Client: A tryptophan sits on a helix in the middle of my site. The target is a DUF5082 domain-containing protein from Clonostachys, possibly just one domain of it: MASITQLQYTEQRLAEEIQTTENTMAESVRRRKKLNEDFWPRYAQMGRHTDAAQQAKQQFQDDLHRMIEVEVLMKKRKTKLDAELANVRIQLDFLQ

My starting nanobody is: EVQLVESGGGLVQAGGSLRLSCVASGIILFKAAMAWYRQPPGNERDWVATIDLDMISYADSVKGRFTVSRDNAKNTLYLQMNSLEPEDTATYYCWDDDKKIWGQGTLVTVSS

Folding the sequences together gives this model.
């Protein structure tokens, strides 16, 4: 049975991990949007039918897909952390 | 067969607004990189904006004045054009950048 002190420490740790996860996700979204904003004007100037433009588009789409996959995993992690924090807070409310 | 059909063009006074539509068939718009281009009289087609997934990018000349949106239920792409200027006069085209298919175009004329 966890003590109030152990639960308070766990609560603080989970809150910090949630904040770090949220900040990391927000930065990834910002970088992905910037990548998108910079790509399409450059692509338009390359001539949309050239081999160079198609290779650049493929690389861009691959990079985007990788970033989105990581963001999905971070969202899944945050969902687990939110549930753990809620449970710890319920336990603290019961003991206090 | 993929078809893109633009509509909503017309004559408008400088400072006015107009909304263009592009109705797609044979593709699912939200799965494609879709773009608006425009061709001023006697000139080449210029890139205006692209939407891929839900991320949108605009040419510098239209930022803040034009807005792209999409209605997935109607499979329709929109271009809201505000604060129109005579230099916006052009035939506007919808473009599927994945399949490399153009629409027929819709003419926008902005009078001073």
């Amino acid at each position: 049975m966890a003590s109030i002190t152990q639960l308070q420490y766990t609560e603080q740790r989970l809150a910090e991990e949630i904040q770090t996860t949220e900040n990391t996700m927000a930065e990834s979204v910002r970088r992905r949007k910037k990548l998108n904003e910079d790509f399409w004007p450059r692509y338009a100037q390359m001539g949309r039918h050239t081999d160079a433009a198609q290779q650049a588009k493929q690389q861009f789409q691959d990079d985007l897909h990788r970033m989105i996959e990581v963001e999905v995993l971070m969202k899944k992690r945050k969902t687990k952390l939110d549930a753990e924090l809620a449970n710890v807070r319920i336990q603290l409310d019961f003991l206090q | 067969e993929v078809q893109l059909v633009e509509s909503g063009g017309g004559l408008v006074q400088a400072g006015g607004s107009l909304r263009l539509s592009c109705v797609a068939s044979g593709i699912i718009l939200f799965k494609a990189a879709m773009a608006w281009y425009r061709q001023p009289p006697g000139n080449e087609r210029d890139w205006v904006a692209t939407i891929d997934l839900d991320m949108i990018s605009y040419a510098d000349s239209v930022k803040g004045r034009f807005t792209v949106s999409r209605d997935n239920a109607k499979n329709t792409l929109y271009l809201q054009m505000n604060s129109l200027e005579p230099e916006d006069t052009a035939t506007y085209y919808c473009w599927d950048d994945d399949k490399k298919i153009w629409g027929q175009g819709t003419l926008v004329t902005v009078s001073s």

How do they meet?

Consultant: The structures and binding outcomes here are all computer predictions, not measurements. Numbering runs sequentially along each chain, without an antibody scheme. That tryptophan is target W40, and binder A33, W47, T50, D52 and S57 gather around it. The binder's CDR2 extends toward target R32, N36 and L64, while its CDR3 meets target Y43, R48 and K57.

Client: The first round is A33I, in CDR1. Does the nanobody gain or lose affinity?

Consultant: It gains predicted affinity and becomes the current lead. Alanine touches only target W40, whereas isoleucine also reaches target Q61. The larger hydrophobic side chain probably fills that space better, even though binder D52 leaves W40 and binder K100 loses its hydrogen bonds to the target.

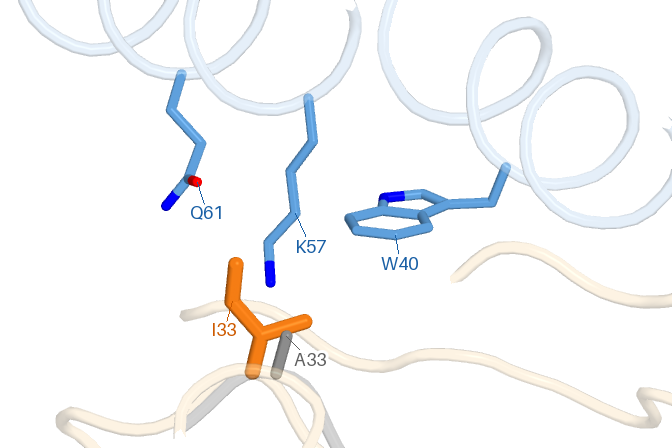
A33I beside target W40, K57 and Q61, with the old side chain gray, the new one orange and target residues blue. The close-ups each come from a single predicted structure, whose polar contacts are dashed; the text follows the consensus of the predictions, so the two can differ.

Client: Is binding worse or better with I33T/T50N?

Consultant: Far worse, as modelled. Both new residues still touch target W40, and T33 adds a hydrogen bond to target Q61, but binder S57 loses its hydrogen bond to the backbone of target E37. More polar neighbors may suit the tryptophan poorly, though either mutation could be responsible.

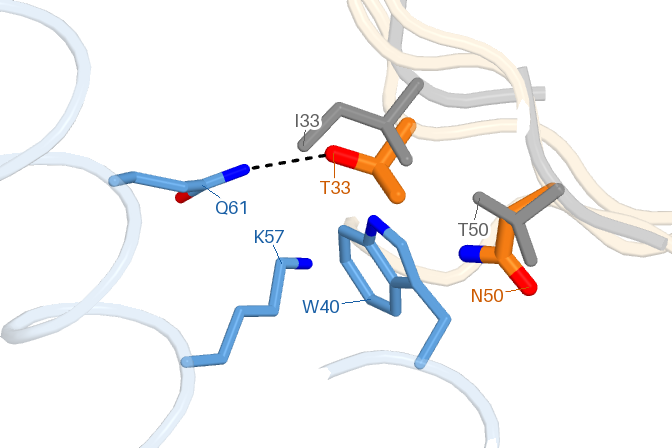
I33T/T50N with target W40, K57 and Q61.

Client: Is D52G/S57D, in CDR2, likely to be harmful?

Consultant: Yes, likely very harmful, and no reliable pose emerges. Binder D52 only grazes target L64, but S57 rests against target E37 and W40. Aspartate there would bring negative charge up to a glutamate, and glycine could loosen the loop.

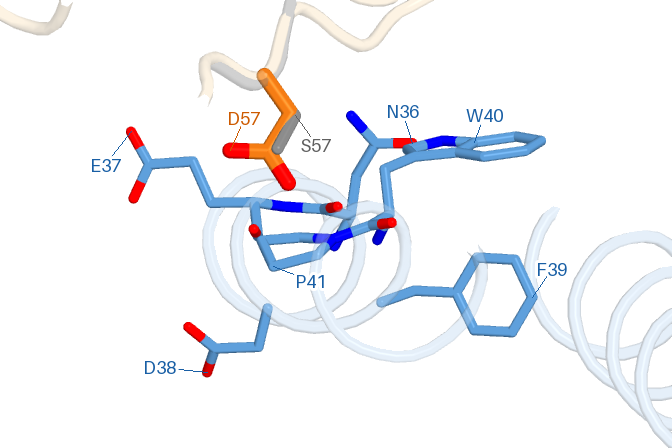
S57D laid onto the earlier design's pose, near target N36, E37 and W40.

Client: Does I33T/S57I raise, lower or preserve binding?

Consultant: It lowers predicted binding sharply, leaving the pose uncertain. Isoleucine lacks serine's hydroxyl for bonding to the target E37 backbone. However, I33T also features in an earlier loss, so I can't single out position 57.

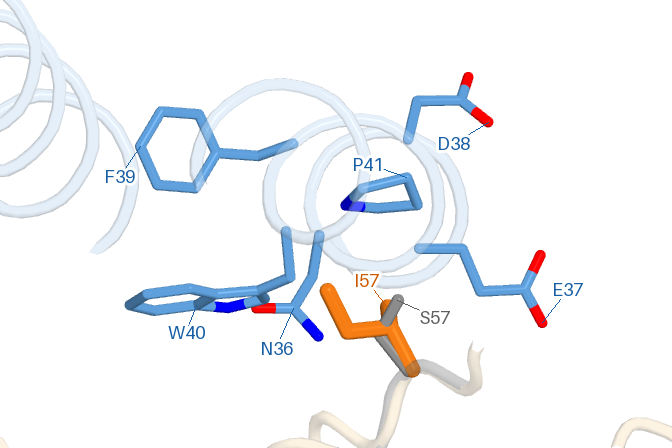
S57I laid onto the earlier design's pose, near target E37, W40 and P41.

Client: Would I56P/K100T gain or lose affinity?

Consultant: It is expected to lose a great deal, with no dependable pose. Binder K100 lies near target K57, so removing that like charge might seem helpful. But I56, which brushes target N36 and E37, directly precedes binder S57, and proline could distort that stretch of backbone.

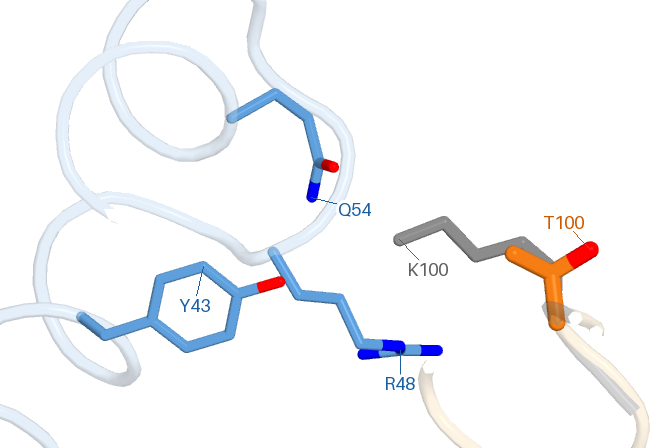
K100T laid onto the earlier design's pose, with target Y43, R48 and Q54.

Client: Worse or better with D52I/S57R?

Consultant: Much worse in the prediction, without a trustworthy pose. Arginine could in principle pair with target E37, but may be too long for the space serine occupies. The effect of isoleucine at 52, near target L64, can't be separated out.

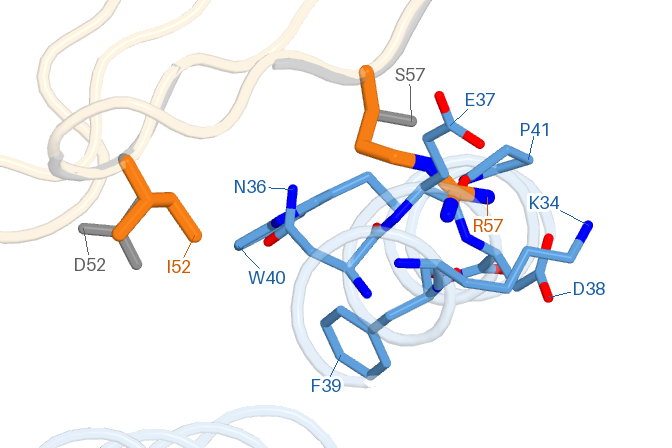
D52I/S57R laid onto the earlier design's pose, near target N36, E37 and W40.

Client: Is D54E/I56L likely to do harm?

Consultant: Yes, substantial harm is predicted. Binder D54 forms salt bridges with target R32 and K33, whereas the longer glutamate only skims R32. L56 gains a backbone hydrogen bond to target N36, while binder I33 loses target Q61. The placement of the acid may matter as much as its charge.

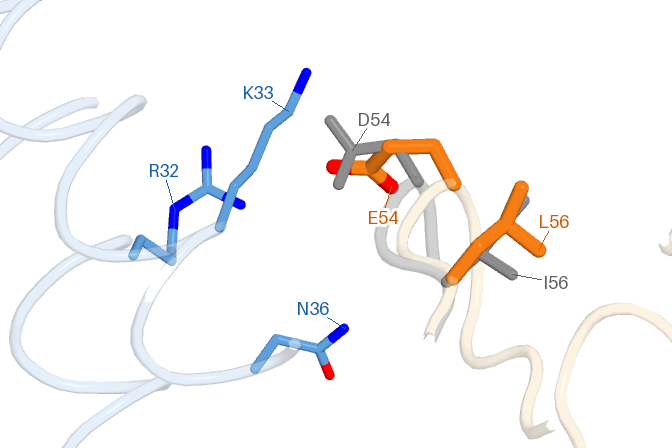
D54E/I56L with target R32, K33 and N36.

Client: Does I33R/M55I raise, lower or preserve binding?

Consultant: It lowers computed binding greatly, and the complex can't be placed with confidence. Binder M55 lies against target R32, N36 and L64, a span that shorter, branched isoleucine may not cover. Arginine also puts a long, charged side chain where I33 meets target W40.

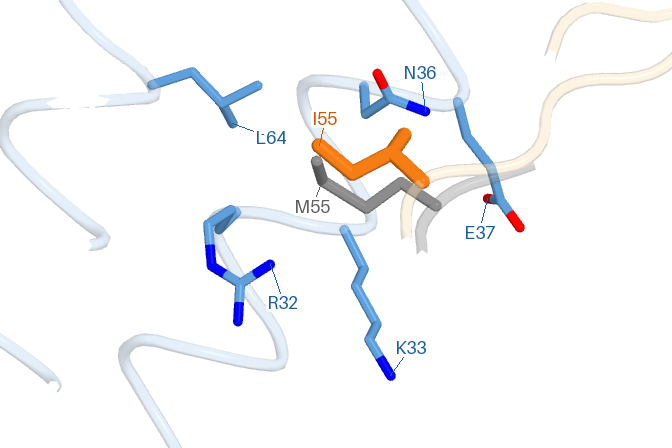
M55I laid onto the earlier design's pose, among target R32, N36 and L64.

Client: Does D97E, in CDR3, gain or lose affinity?

Consultant: Neither; predicted affinity is about the same, so A33I remains the current lead. Glutamate keeps the hydrogen bond to target Y43 and the salt bridge to target K57. It adds packing on target W40 and K57 but loses a backbone hydrogen bond, and binder I33 slips off target Q61. These changes may cancel.

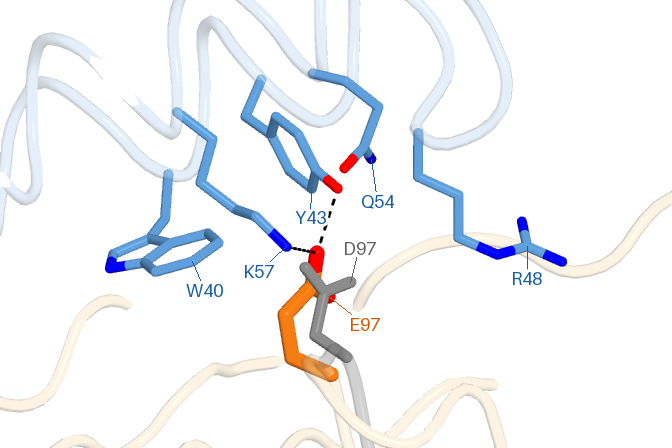
D97E with target W40, Y43 and K57.

Client: Is binding worse or better with L53F, in CDR2?

Consultant: Far worse, by prediction. Leucine lightly touches target I68, while phenylalanine finds no consistent partner. Binder I33 also loses target Q61, and binder M55 loses target R32. The ring may unsettle the loop, though these contacts hardly explain so large a drop.

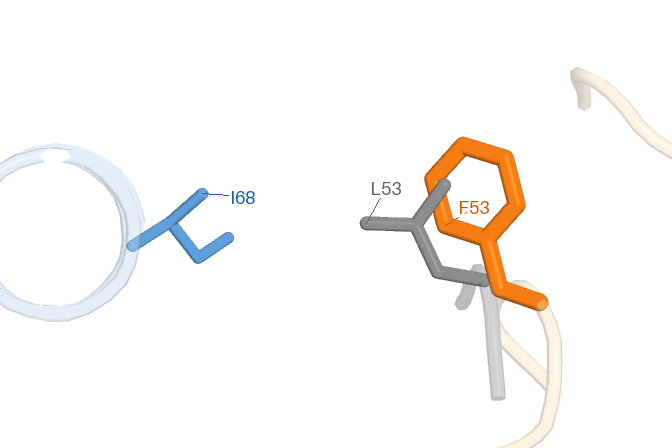
L53F with target I68.

Client: Is I56T/D97E likely to be harmful?

Consultant: No, likely beneficial, and it becomes the current lead. E97 again engages target W40, Y43 and K57. T56 grazes target N36 and E37 much as isoleucine does, while binder D54 gains packing on target K33 and binder I33 loses target Q61. Since D97E alone is neutral, the gain probably comes from threonine or from the combination, though the contacts don't show clearly how.

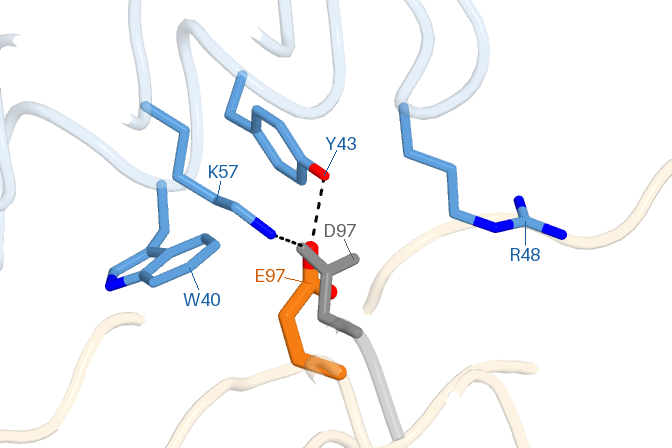
D97E with target W40, Y43, R48 and K57.

Client: Does I33Y/Y58V raise, lower or preserve binding?

Consultant: It lowers modelled binding steeply, and no convincing pose remains. Tyrosine may be too bulky where binder I33 meets target W40. Binder Y58 has only a glancing contact with target P41, but could help support CDR2.

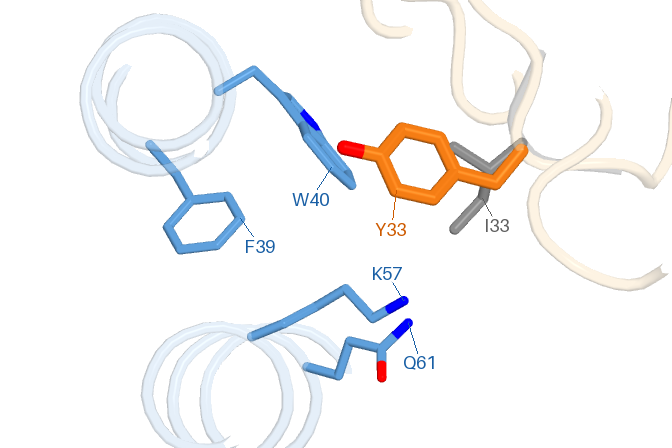
I33Y laid onto the earlier design's pose, near target W40, K57 and Q61.

Client: Does S57N/E97D gain or lose affinity?

Consultant: It loses heavily in the prediction, with no settled pose. Aspartate at 97 bonds to target Y43 and K57 in earlier designs, so suspicion falls on asparagine. Though polar, it may not fit against the target E37 backbone as serine does.

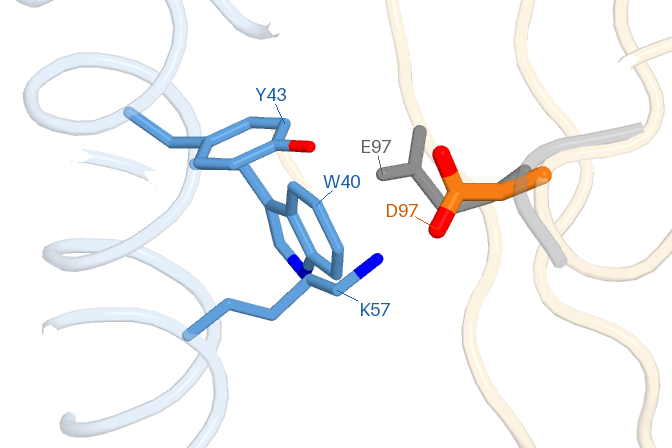
E97D laid onto the earlier design's pose, with target W40, Y43 and K57.

Client: Worse or better with I33M/D98K?

Consultant: Predicted to be worse. Methionine keeps the contact with target W40. Binder D98 sits loosely by target K57 and Q61, and lysine retains only a faint touch on Q61. Binder W95 and E97 also lose packing on target R48 and Y43, respectively. Positive charge near K57 may disturb CDR3, although methionine could contribute too.

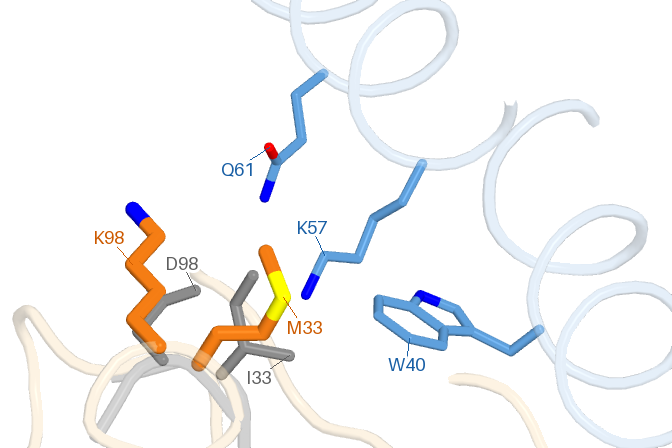
I33M/D98K with target W40, K57 and Q61.

Client: Is F30E/D52W likely to hurt binding?

Consultant: No, it is likely to help, and this is now the current lead. Where aspartate just grazes target L64, tryptophan lies across target F60, Q61, L64 and H65, and binder I33 regains Q61. Position 30, in CDR1, makes no lasting target contact before or after. A broad ring covering that partly hydrophobic patch is the plausible cause, though neither mutation appears alone.

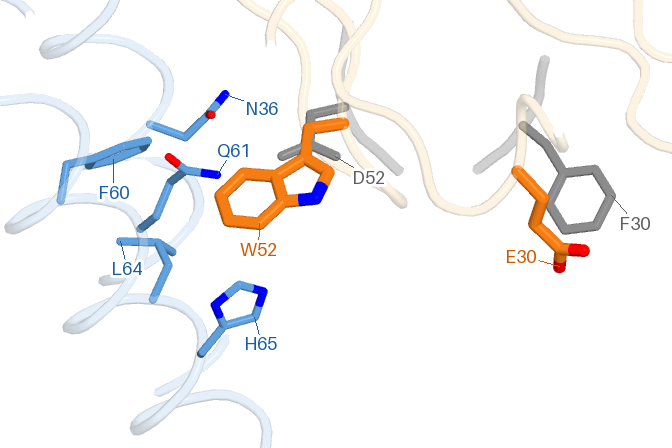
F30E/D52W with target F60, Q61, L64 and H65.

Client: Does D54Y/S57F raise, lower or preserve binding?

Consultant: It lowers expected binding drastically, and the pose is unresolved. Tyrosine gives up the charge that pairs with target R32 and K33, while phenylalanine removes the hydroxyl beside target E37 and adds bulk. Either might be enough.

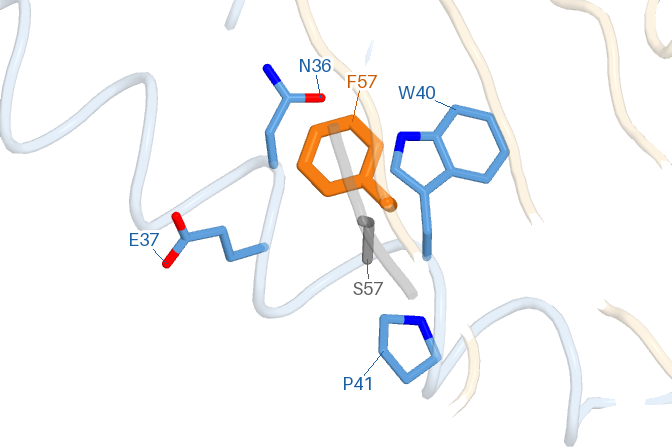
S57F near target N36, E37, W40 and P41.

Client: Would T56I/E97T gain or lose affinity?

Consultant: It loses much of its predicted affinity. T97 still touches target W40 and K57, but has neither the salt bridge to K57 nor the hydrogen bond to target Y43. I56 also loses the backbone hydrogen bond that T56 makes to target N36 in the current lead. Both ends of the interface give up polar contacts, so both may contribute.

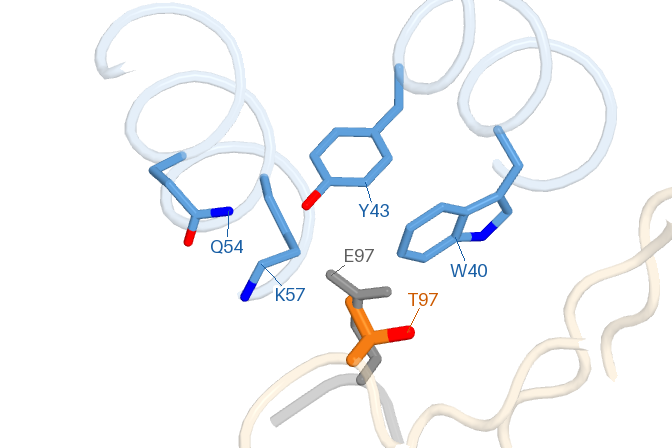
E97T with target W40, Y43 and K57.

Client: Is binding worse or better with S57Y?

Consultant: Far worse, as computed, with no credible pose. This time position 57 changes alone. Tyrosine has a hydroxyl, but at the end of a large ring, so it probably can't reproduce serine's close approach to target E37 and W40. A tight space would fit the losses with every other replacement here.

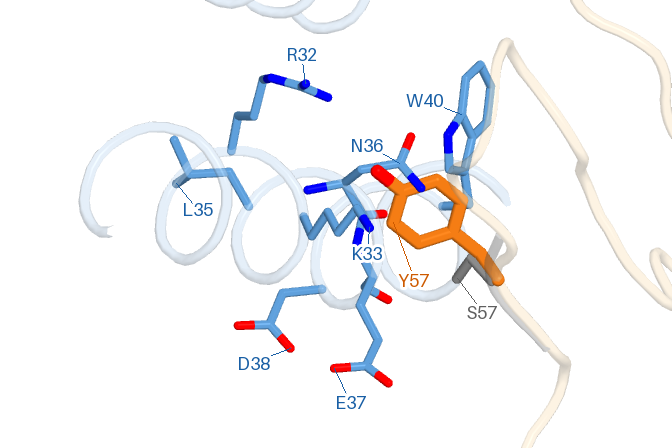
S57Y laid onto the earlier design's pose, near target N36, E37 and W40.

Client: Is W52V/L53W likely to be harmful?

Consultant: Yes, likely harmful. Valine touches target W40 but abandons the patch from F60 to H65. W53 settles against target I68 more fully than leucine does, yet binder D54 loses target K33 and binder I33 loses target Q61. A ring at 53 apparently can't make up for the one removed at 52.

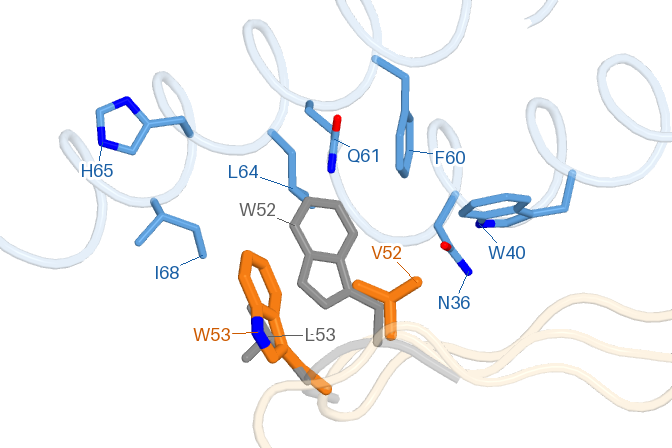
W52V/L53W with target W40, F60, L64, H65 and I68.

Client: Which design comes out best overall?

Consultant: The one carrying F30E/A33I/D52W/I56T/D97E, which has a confidently modelled interface and is predicted to bind far better than the start. Its sequence is: EVQLVESGGGLVQAGGSLRLSCVASGIILEKAIMAWYRQPPGNERDWVATIWLDMTSYADSVKGRFTVSRDNAKNTLYLQMNSLEPEDTATYYCWDEDKKIWGQGTLVTVSS

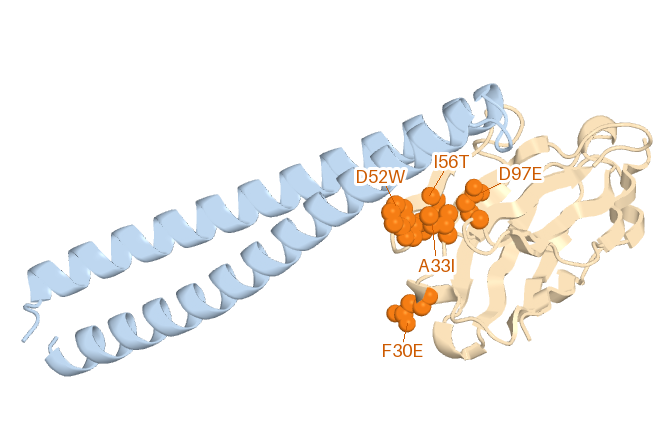
The whole final complex, with the target pale blue, the binder pale orange and side chains that differ from the start as orange spheres.

Client: So what does this target want from a binder?

Consultant: The predictions favor close packing around target W40, supplied by binder I33, W47 and T50, with a medium-sized hydrophobic side chain at 33. They favor a large aromatic at binder 52 over target F60, Q61, L64 and H65, with the flexible M55 reaching L64 from alongside. Binder 57 is best left as serine, small and hydrogen-bonded to the target E37 backbone, with threonine before it at 56.

Around that core, they favor acids facing the target's basic residues: aspartate at binder 54 for R32 and K33, and glutamate or aspartate at 97 for K57 and the Y43 hydroxyl, supported by D98. Binder W95 and W102 cover target R48.

The clearest things to avoid are a bulky residue at binder 57 and phenylalanine at 53. Less certainly, because the evidence comes from paired mutations, the predictions also disfavor polar or oversized residues at 33, proline at 56, lysine at 98 and losing the acid at 54 or 97.